Client: The target is the BD-FAE-like domain-containing protein from Blautia sp. An46.

Target sequence: MKSSTGENSEIQTAAHGQVDAGTRQIFYLWEEGNMPSETEYTENNGGYADDPGFRPTVRTFPVPEETEVKGAVLICAGGAFQYRSDQYEGTPVAEALSQRGYQSFVVDYRLRPYTQEEGALDLARAVRFVRSHGEEYGIDQEDIAVMGFSAYLFCIRNQGSFCRGI

Starting nanobody, numbered sequentially: QVQLQESGGGSVQAGGSLTLSCAASGYNYERIFMGWFRQAPGKENEGVAAIYYDDDKTTYADSVKGRFTISRDNAKDTVYLRMNSLKPEDTAIYYCASLLVDDERHKIEMYWGQGTQVTVSS

Co-folded model of the target and the binder:
């Protein structure tokens, strides 16, 4: 849900947000000013998908009320690290898996001109967010999978640990 | 163990057609989707088309809409990608992928084929 006021006060952060596991929500992954970055990105002269003010997010796709919660999955839509092909590799996947009992989370990670390593930090942050709210989402830490397309290492993990994208 | 076997790749002149097949075999997991991804020389992997098993919804990359059609044959556990009006920029290794869930063990698994080459000459 976007605000028309120009402030992002309606979008909470992963660090301080209140989880409502029954609704779709959006959380900024980093507090403003605390996003780790070595890339200096001040102007979009190269036709990049995101402008310098872009803040990485996680979007939640809850399991329907009457469906057994079976686990969680974080999803990174691909797009050659130039865009997020959400229509093909993000939201539809999250919608399908949530209907099957998997609390689903689409990670809108940083793209070029940031590095793939910086984008991986966004995914790692999203994983920590989901792990820290396991009780609210009705999941154990061992039931969290990560999957990615394109530029991130694809990995599905169902037992305790997780694999990260490259 | 699920295995995916692609076939139907090859060389064709621009404007031509090819149909790729992906036959699945192995453990009987509940399938979420099957789809096609491709990797062109010097480029990263990108999604091409997918079909979702619960409602047969299809998705396509913008670059292939109107030219490519994904379909499935459940009796053969096979997914097809019919590629028409091929262009040189469609040249890539095409990978079949399948997303499955194992409801008994609460696992989500993704399987990839080994890829099949499609080459479109100008």
């Amino acid at each position: 849900m976007k605000s028309s006021t120009g402030e992002n006060s309606e979008i909470q952060t992963a660090a301080h947000g209140q989880v409502d596991a029954g609704t779709r929500q959006i959380f900024y992954l980093w507090e403003e000013g605390n996003m780790p970055s070595e890339t200096e990105y001040t102007e979009n002269n190269g036709g990049y998908a995101d402008d310098p003010g872009f803040r990485p997010t996680v979007r939640t796709f809850p399991v329907p009320e009457e469906t057994e919660v079976k686990g969680a999955v974080l999803i990174c839509a691909g797009g050659a690290f130039q865009y997020r092909s959400d229509q093909y590799e993000g939201t539809p996947v999250a919608e399908a898996l949530s209907q099957r009992g998997y609390q689903s989370f689409v990670v809108d990670y940083r793209l070029r001109p940031y590095t793939q390593e910086e984008g991986a930090l966004d995914l790692a942050r999203a994983v920590r967010f989901v792990r820290s709210h396991g009780e609210e989402y009705g999941i154990d830490q061992e039931d969290i999978a990560v999957m990615g397309f394109s530029a991130y290492l694809f990995c599905i993990r169902n037992q305790g640990s997780f694999c990260r994208g490259i | 163990q699920v295995q995916l076997q692609e076939s139907g790749g090859g060389s064709v002149q621009a404007g031509g057609s090819l149909t790729l097949s992906c036959a699945a075999s192995g453990y009987n997991y509940e399938r979420i989707f099957m789809g096609w991804f491709r990797q062109a020389p010097g480029k990263e992997n990108e999604g091409v088309a997918a079909i979702y098993y619960d409602d047969d919804k299809t998705t396509y990359a913008d670059s292939v809409k109107g030219r490519f059609t994904i379909s499935r044959d459940n009796a053969k556990d096979t997914v097809y990608l019919r590629m028409n009006s091929l262009k040189p920029e469609d040249t890539a290794i095409y990978y079949c992928a399948s997303l499955l869930v194992d409801d008994e063990r609460h696992k989500i698994e993704m399987y990839w084929g080994q890829g099949t080459q499609v080459t479109v000459s100008s």

Consultant: Every structure and binding outcome here is predicted by computation, not measured.

Client: What does tyrosine in place of the nanobody's Leu99 do?

Consultant: Leu99, in CDR3, rests against the target's Leu97 and Met147. The edit is predicted to impair binding, and the model cannot place the variant reliably. A large polar ring probably fits that greasy patch poorly. Leucine stays.

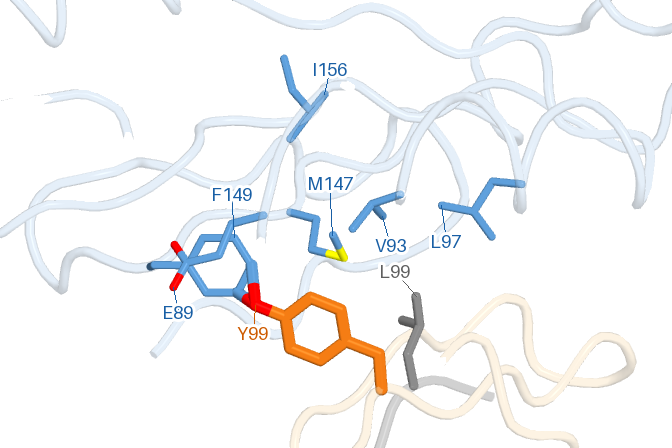
Tyrosine in place of Leu99 near the target's Leu97 and Met147, with the old side chain gray, the new orange and target residues blue. In every panel, a dashed line is a polar contact in that particular model; only those that persist from model to model count as bonds in the text.

Client: And leucine in place of Val101, with valine in place of Ile108?

Consultant: Both CDR3 residues touch the target's Tyr102, and Ile108 also meets Val73. This is a predicted loss, with no dependable pose. Both edits keep the hydrophobic character, so shape may matter here. The starting design remains the incumbent.

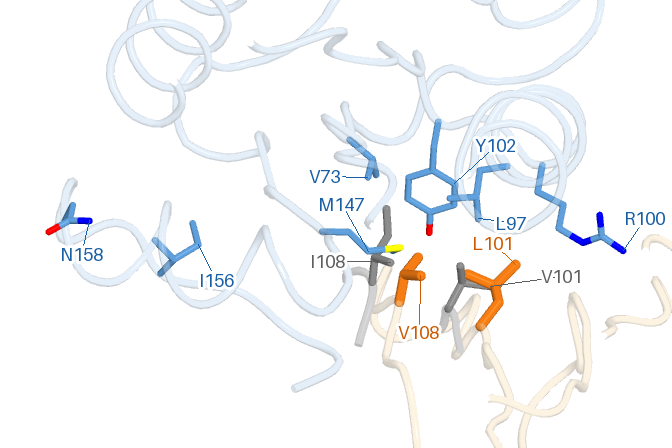
Leucine at 101 and valine at 108, near the target's Val73 and Tyr102.

Client: What about histidine in place of Tyr52?

Consultant: This CDR2 tyrosine lies against the target's Pro92 and Ala96. The variant is more likely to bind, by the model, and becomes the incumbent. His52 keeps Pro92 and hydrogen-bonds to the backbone of the target's Tyr88, as does the backbone of the nanobody's Ala61. The smaller ring seems to let this side settle closer, outweighing contacts lost by the nanobody's Ile32, Gly47 and Val101.

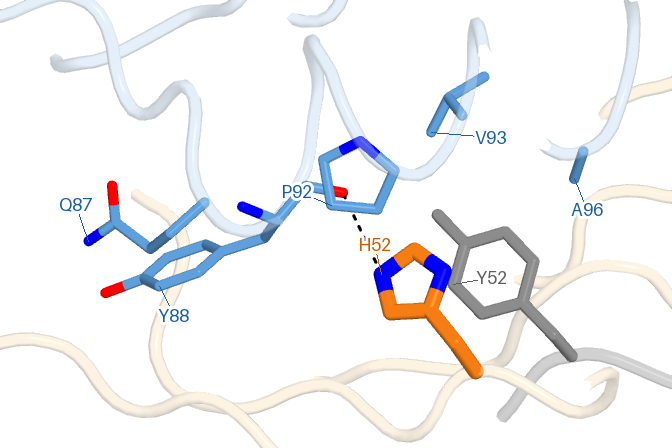
Histidine at 52, near the target's Tyr88, Pro92 and Ala96.

Client: Serine in place of Glu30, with tyrosine in place of Asp103?

Consultant: Glu30 in CDR1 forms a salt bridge with the target's Arg100, and Asp103 in CDR3 forms one with Lys70. The step is a large predicted loss and is dropped. No credible complex emerges, perhaps because two charge pairs vanish together.

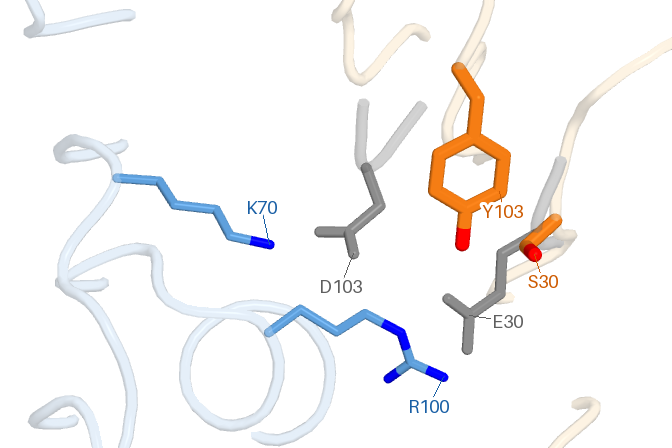
Serine at 30 and tyrosine at 103, overlaid on the earlier pose by the target's Arg100 and Lys70.

Client: Serine in place of Asp103, arginine in place of His106 and valine in place of Tyr111?

Consultant: In CDR3, Asp103 pairs with the target's Lys70, His106 touches Lys70 and makes a backbone hydrogen bond to Tyr102, and Tyr111 has no lasting partner. Together the edits are expected to help, and all are kept. Ser103 only grazes Lys70, and Val111 stays out of contact. Arg106 leans on Lys70, hydrogen-bonds to its backbone and forms a salt bridge with the target's Glu68. That long, charged reach could explain the gain, though no edit is isolated.

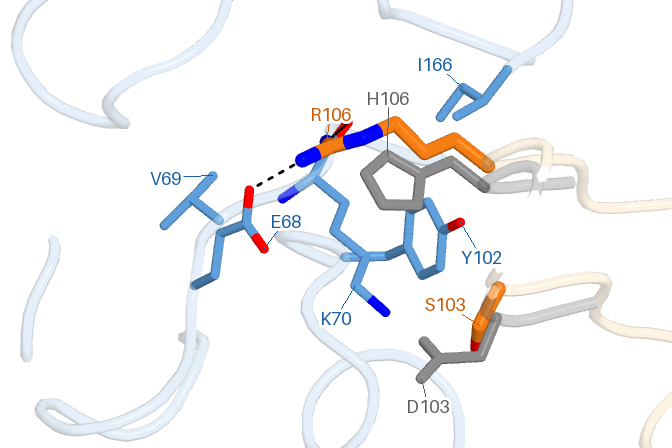
Serine at 103 and arginine at 106, near the target's Glu68, Lys70 and Tyr102.

Client: Alanine in place of Val101, plus phenylalanine in place of Ile108?

Consultant: Val101 now touches the target's Arg100, while Ile108 nestles among Val73, Leu97 and Tyr102. The pair is predicted to impair binding severely, so the incumbent stands. With no trustworthy pose, I can only suggest that alanine leaves a gap or phenylalanine crowds its neighbours.

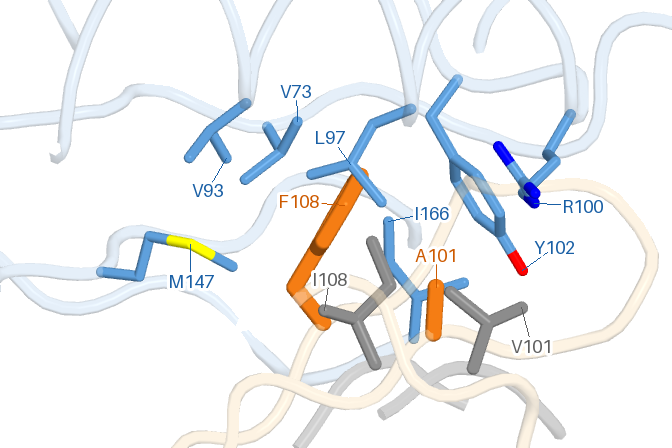
Alanine at 101 and phenylalanine at 108, overlaid on the earlier pose near the target's Val73, Leu97 and Tyr102.

Client: How do valine in place of Thr59 and leucine in place of Arg106 fare?

Consultant: Thr59 in CDR2 touches the target's Tyr88, and Arg106 holds Glu68 and Lys70. The variant is far less likely to bind, by the model, and is discarded. The nanobody shifts: Val59 meets Gln87 and Tyr88, and Leu106 meets Tyr102. In its framework, Phe37 loses the target's Phe149, and Glu44 loses a hydrogen bond to Gln116. Removing arginine's polar anchor may allow the slip.

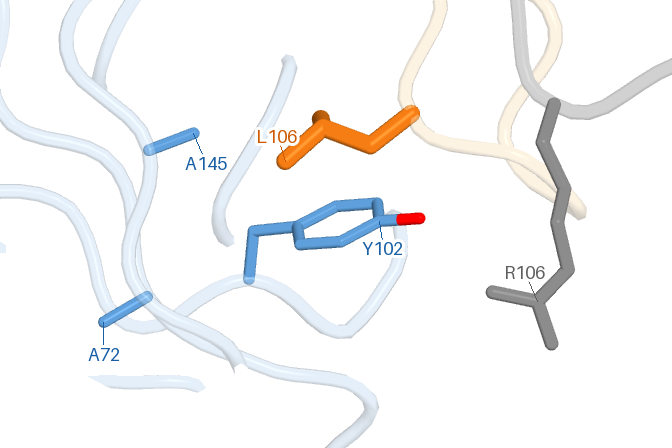
Leucine at 106 near the target's Tyr102, with the old binder overlaid on the new pose.

Client: Aspartate in place of Glu30, with tyrosine in place of Phe33?

Consultant: In CDR1, Glu30 pairs with the target's Arg100, and Phe33 rests on Phe149. Predicted binding is essentially unchanged, and neither edit is adopted here. Both contacts survive, presumably because an acid and a ring remain, although the nanobody's Glu44 loses its bond to Gln116.

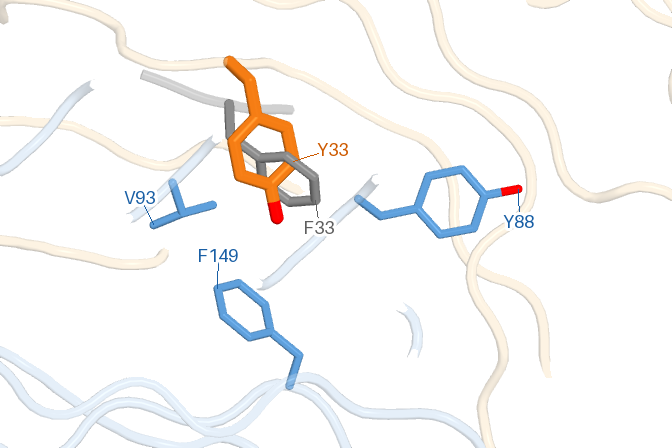
Tyrosine at 33, near the target's Tyr88, Val93 and Phe149.

Client: Threonine in place of Glu30, and methionine in place of Arg106?

Consultant: These make salt bridges to the target's Arg100 and Glu68, respectively. The step is expected to hurt badly and is set aside. The pose becomes uncertain, plausibly because neither neutral replacement can supply the missing charge.

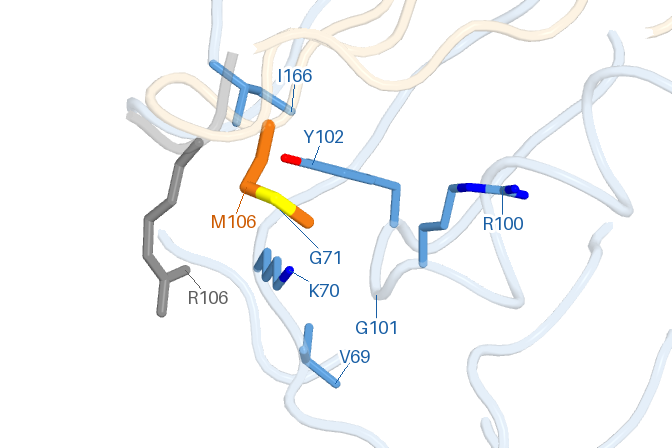
Methionine at 106, overlaid on the earlier pose near the target's Lys70 and Tyr102.

Client: Asparagine in place of Asp54, with glutamate in place of Leu99?

Consultant: Asp54 in CDR2 also pairs with the target's Arg100, and Leu99 now sits on Val93 and Met147. A large predicted loss leaves the incumbent in place. No reliable pose results; neutralizing the aspartate or burying a charge among hydrophobic residues could each be responsible.

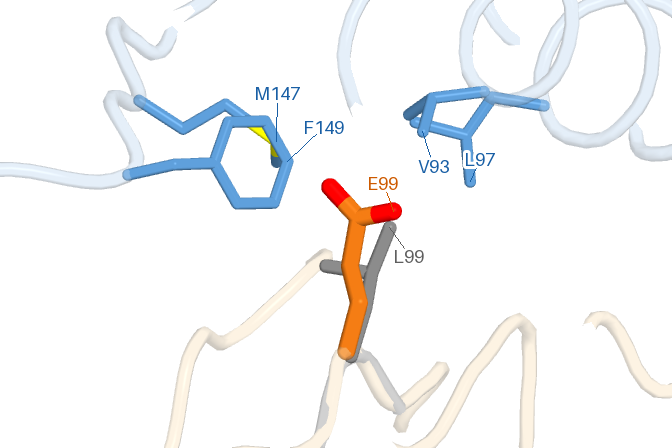
Glutamate at 99, overlaid on the earlier pose near the target's Val93 and Met147.

Client: Valine in place of Ile32, glutamine in place of Val101 and leucine in place of Arg106?

Consultant: Ile32 in CDR1 covers the target's Ala96, Leu97 and Arg100. Val101 touches Arg100, and Arg106 holds Glu68 and Lys70. By the model, this variant is much less likely to bind, so none is retained. It has no convincing placement, perhaps from weaker packing compounded by the missing salt bridge.

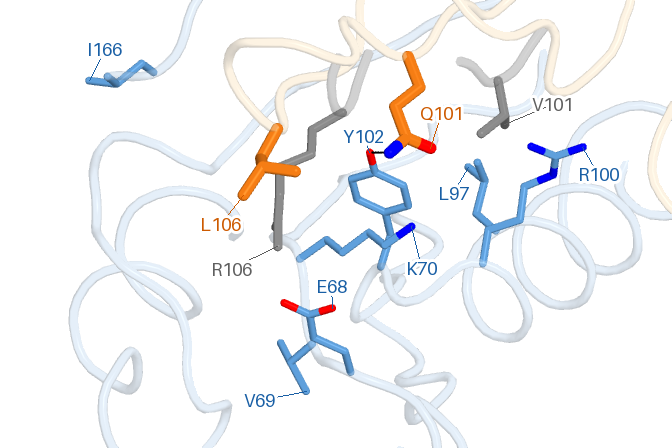
Glutamine at 101 and leucine at 106, near the target's Glu68, Lys70 and Arg100.

Client: Methionine in place of Phe33, isoleucine in place of Leu99 and phenylalanine in place of Arg106?

Consultant: Phe33 touches the target's Phe149, Leu99 touches Val93 and Met147, and Arg106 holds Glu68 and Lys70. The combination is expected to hurt and is not kept. Met33 preserves its contact and Ile99 adds Phe149. Phe106 meets Lys70 and Asp143 but lacks arginine's salt bridge and hydrogen bond, making it the likeliest culprit.

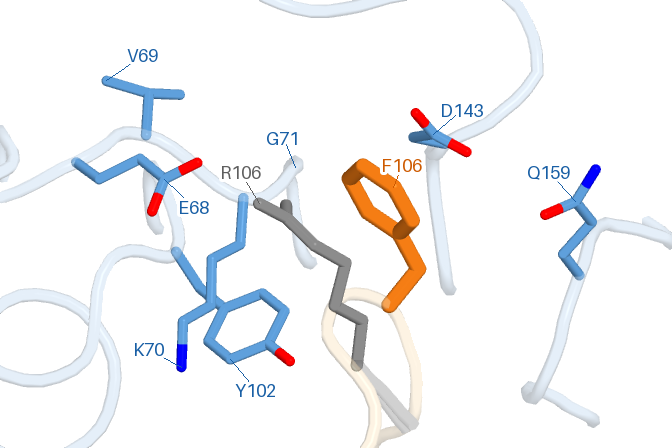
Phenylalanine at 106, near the target's Glu68, Lys70 and Asp143.

Client: Lysine in place of Ile32, with glycine in place of Asp54?

Consultant: Ile32 lies on the target's Ala96, Leu97 and Arg100, and Asp54 pairs with that arginine. The result is a heavy predicted loss, and the incumbent holds. The pose is unresolved, but adding a positive charge beside Arg100 while removing a negative one is probably unfavorable.

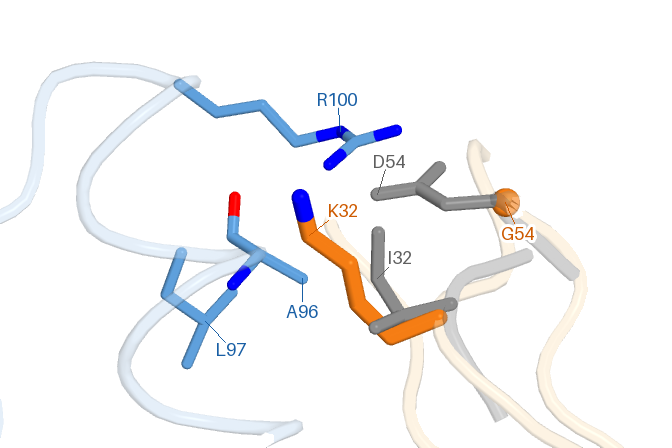
Lysine at 32 and glycine at 54, overlaid on the earlier pose near the target's Ala96, Leu97 and Arg100.

Client: Isoleucine in place of Phe33, and phenylalanine in place of Ser103?

Consultant: Phe33 rests on the target's Phe149, while Ser103 just brushes Lys70. These edits are predicted to impair binding sharply and are dropped. No clear pose remains. Branched isoleucine may fit worse than a ring or flexible methionine, or bulk at 103 may disturb the loop.

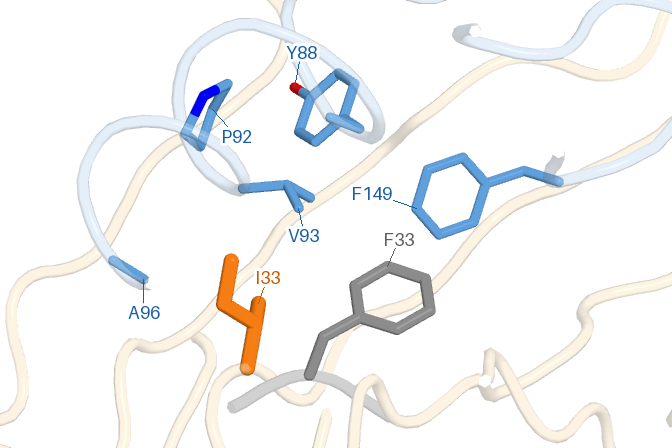
Isoleucine at 33, near the target's Val93 and Phe149.

Client: Proline in place of Leu99, with aspartate in place of Ser103?

Consultant: Leu99 contacts the target's Val93 and Met147, and Ser103 skims Lys70. The pair is expected to hurt greatly, so the incumbent stays. The model finds no firm placement. Aspartate is the starting residue at 103, so I suspect proline, which restricts the backbone and offers less packing surface.

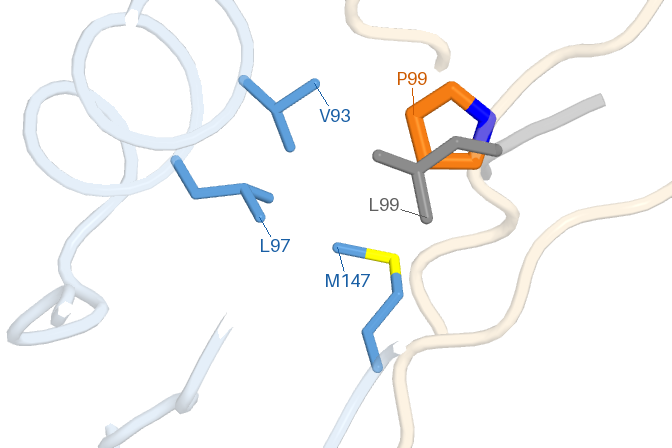
Proline at 99, near the target's Val93, Leu97 and Met147.

Client: Aspartate in place of Glu30, with serine in place of Leu100?

Consultant: Glu30 pairs with the target's Arg100, whereas the nanobody's Leu100, in CDR3, has no consistent partner. This is a predicted gain, giving a new incumbent. Asp30 keeps the salt bridge, Ser100 stays out of contact, and the backbone of Arg106 gains a hydrogen bond to the target's Tyr102. Asp30 brought no gain alongside Tyr33, so serine may help the loop settle, but the contacts leave that open.

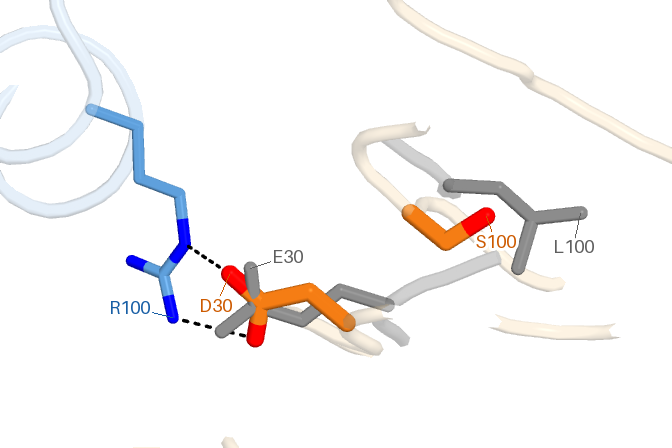
Aspartate at 30 and serine at 100, with the target's Arg100.

Client: Glycine in place of Asp55, and isoleucine in place of Leu99?

Consultant: Asp55 in CDR2 makes no regular contact, and Leu99 touches the target's Val93 and Met147. The step is predicted to improve binding, and both edits are kept. Gly55 has no steady partner either, while Ile99 keeps both contacts and adds Phe149. Isoleucine may fill this patch better, though it also appears in an earlier losing combination and glycine could contribute.

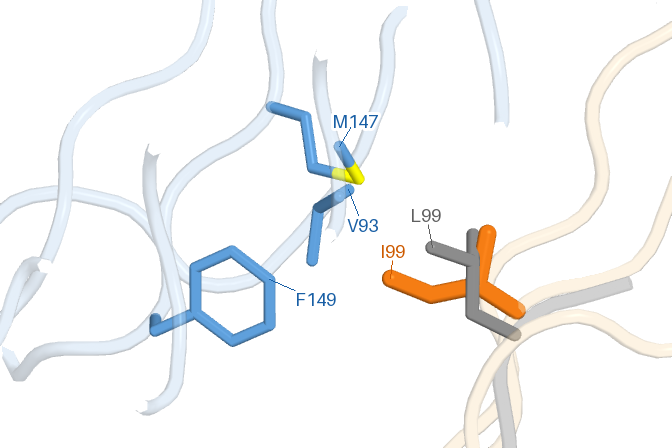
Isoleucine at 99, near the target's Val93, Met147 and Phe149.

Client: Which design is best overall?

Consultant: This incumbent, which is far more likely to bind than the start, by the model, and has a confidently predicted interface. It carries Asp30, His52, Gly55, Ile99, Ser100, Ser103, Arg106 and Val111.

Final sequence: QVQLQESGGGSVQAGGSLTLSCAASGYNYDRIFMGWFRQAPGKENEGVAAIHYDGDKTTYADSVKGRFTISRDNAKDTVYLRMNSLKPEDTAIYYCASISVDSERRKIEMVWGQGTQVTVSS

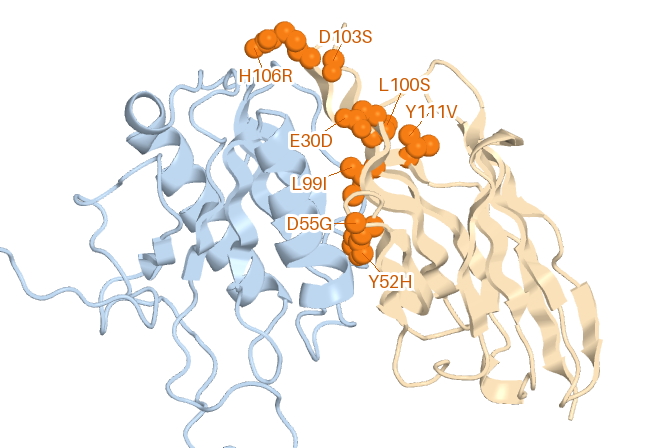
The final complex, with the target pale blue, the nanobody pale orange and side chains that differ from the start as orange spheres.

Client: So what does this target want from a binder?

Consultant: The predictions favor a closely fitted hydrophobic centre with polar anchors around it. The nanobody's Ile32, Ile99, Val101 and Ile108 cover the target's Val93, Ala96, Leu97, Tyr102, Val73 and Met147, while Phe33, Phe37 and Met110 meet Phe149. Acids at nanobody positions 30 and 54 pair with the target's Arg100, Arg106 with Glu68, and Glu44 with Arg112. His52 and the backbone at 60 and 61 hydrogen-bond to the target's Tyr88.

The predictions disfavor tyrosine, proline or charge at nanobody position 99, resizing 101 and 108, stripping the acids around the target's Arg100, and replacing Arg106 with a hydrophobic residue. Most of those edits come in combinations, so their individual costs remain uncertain.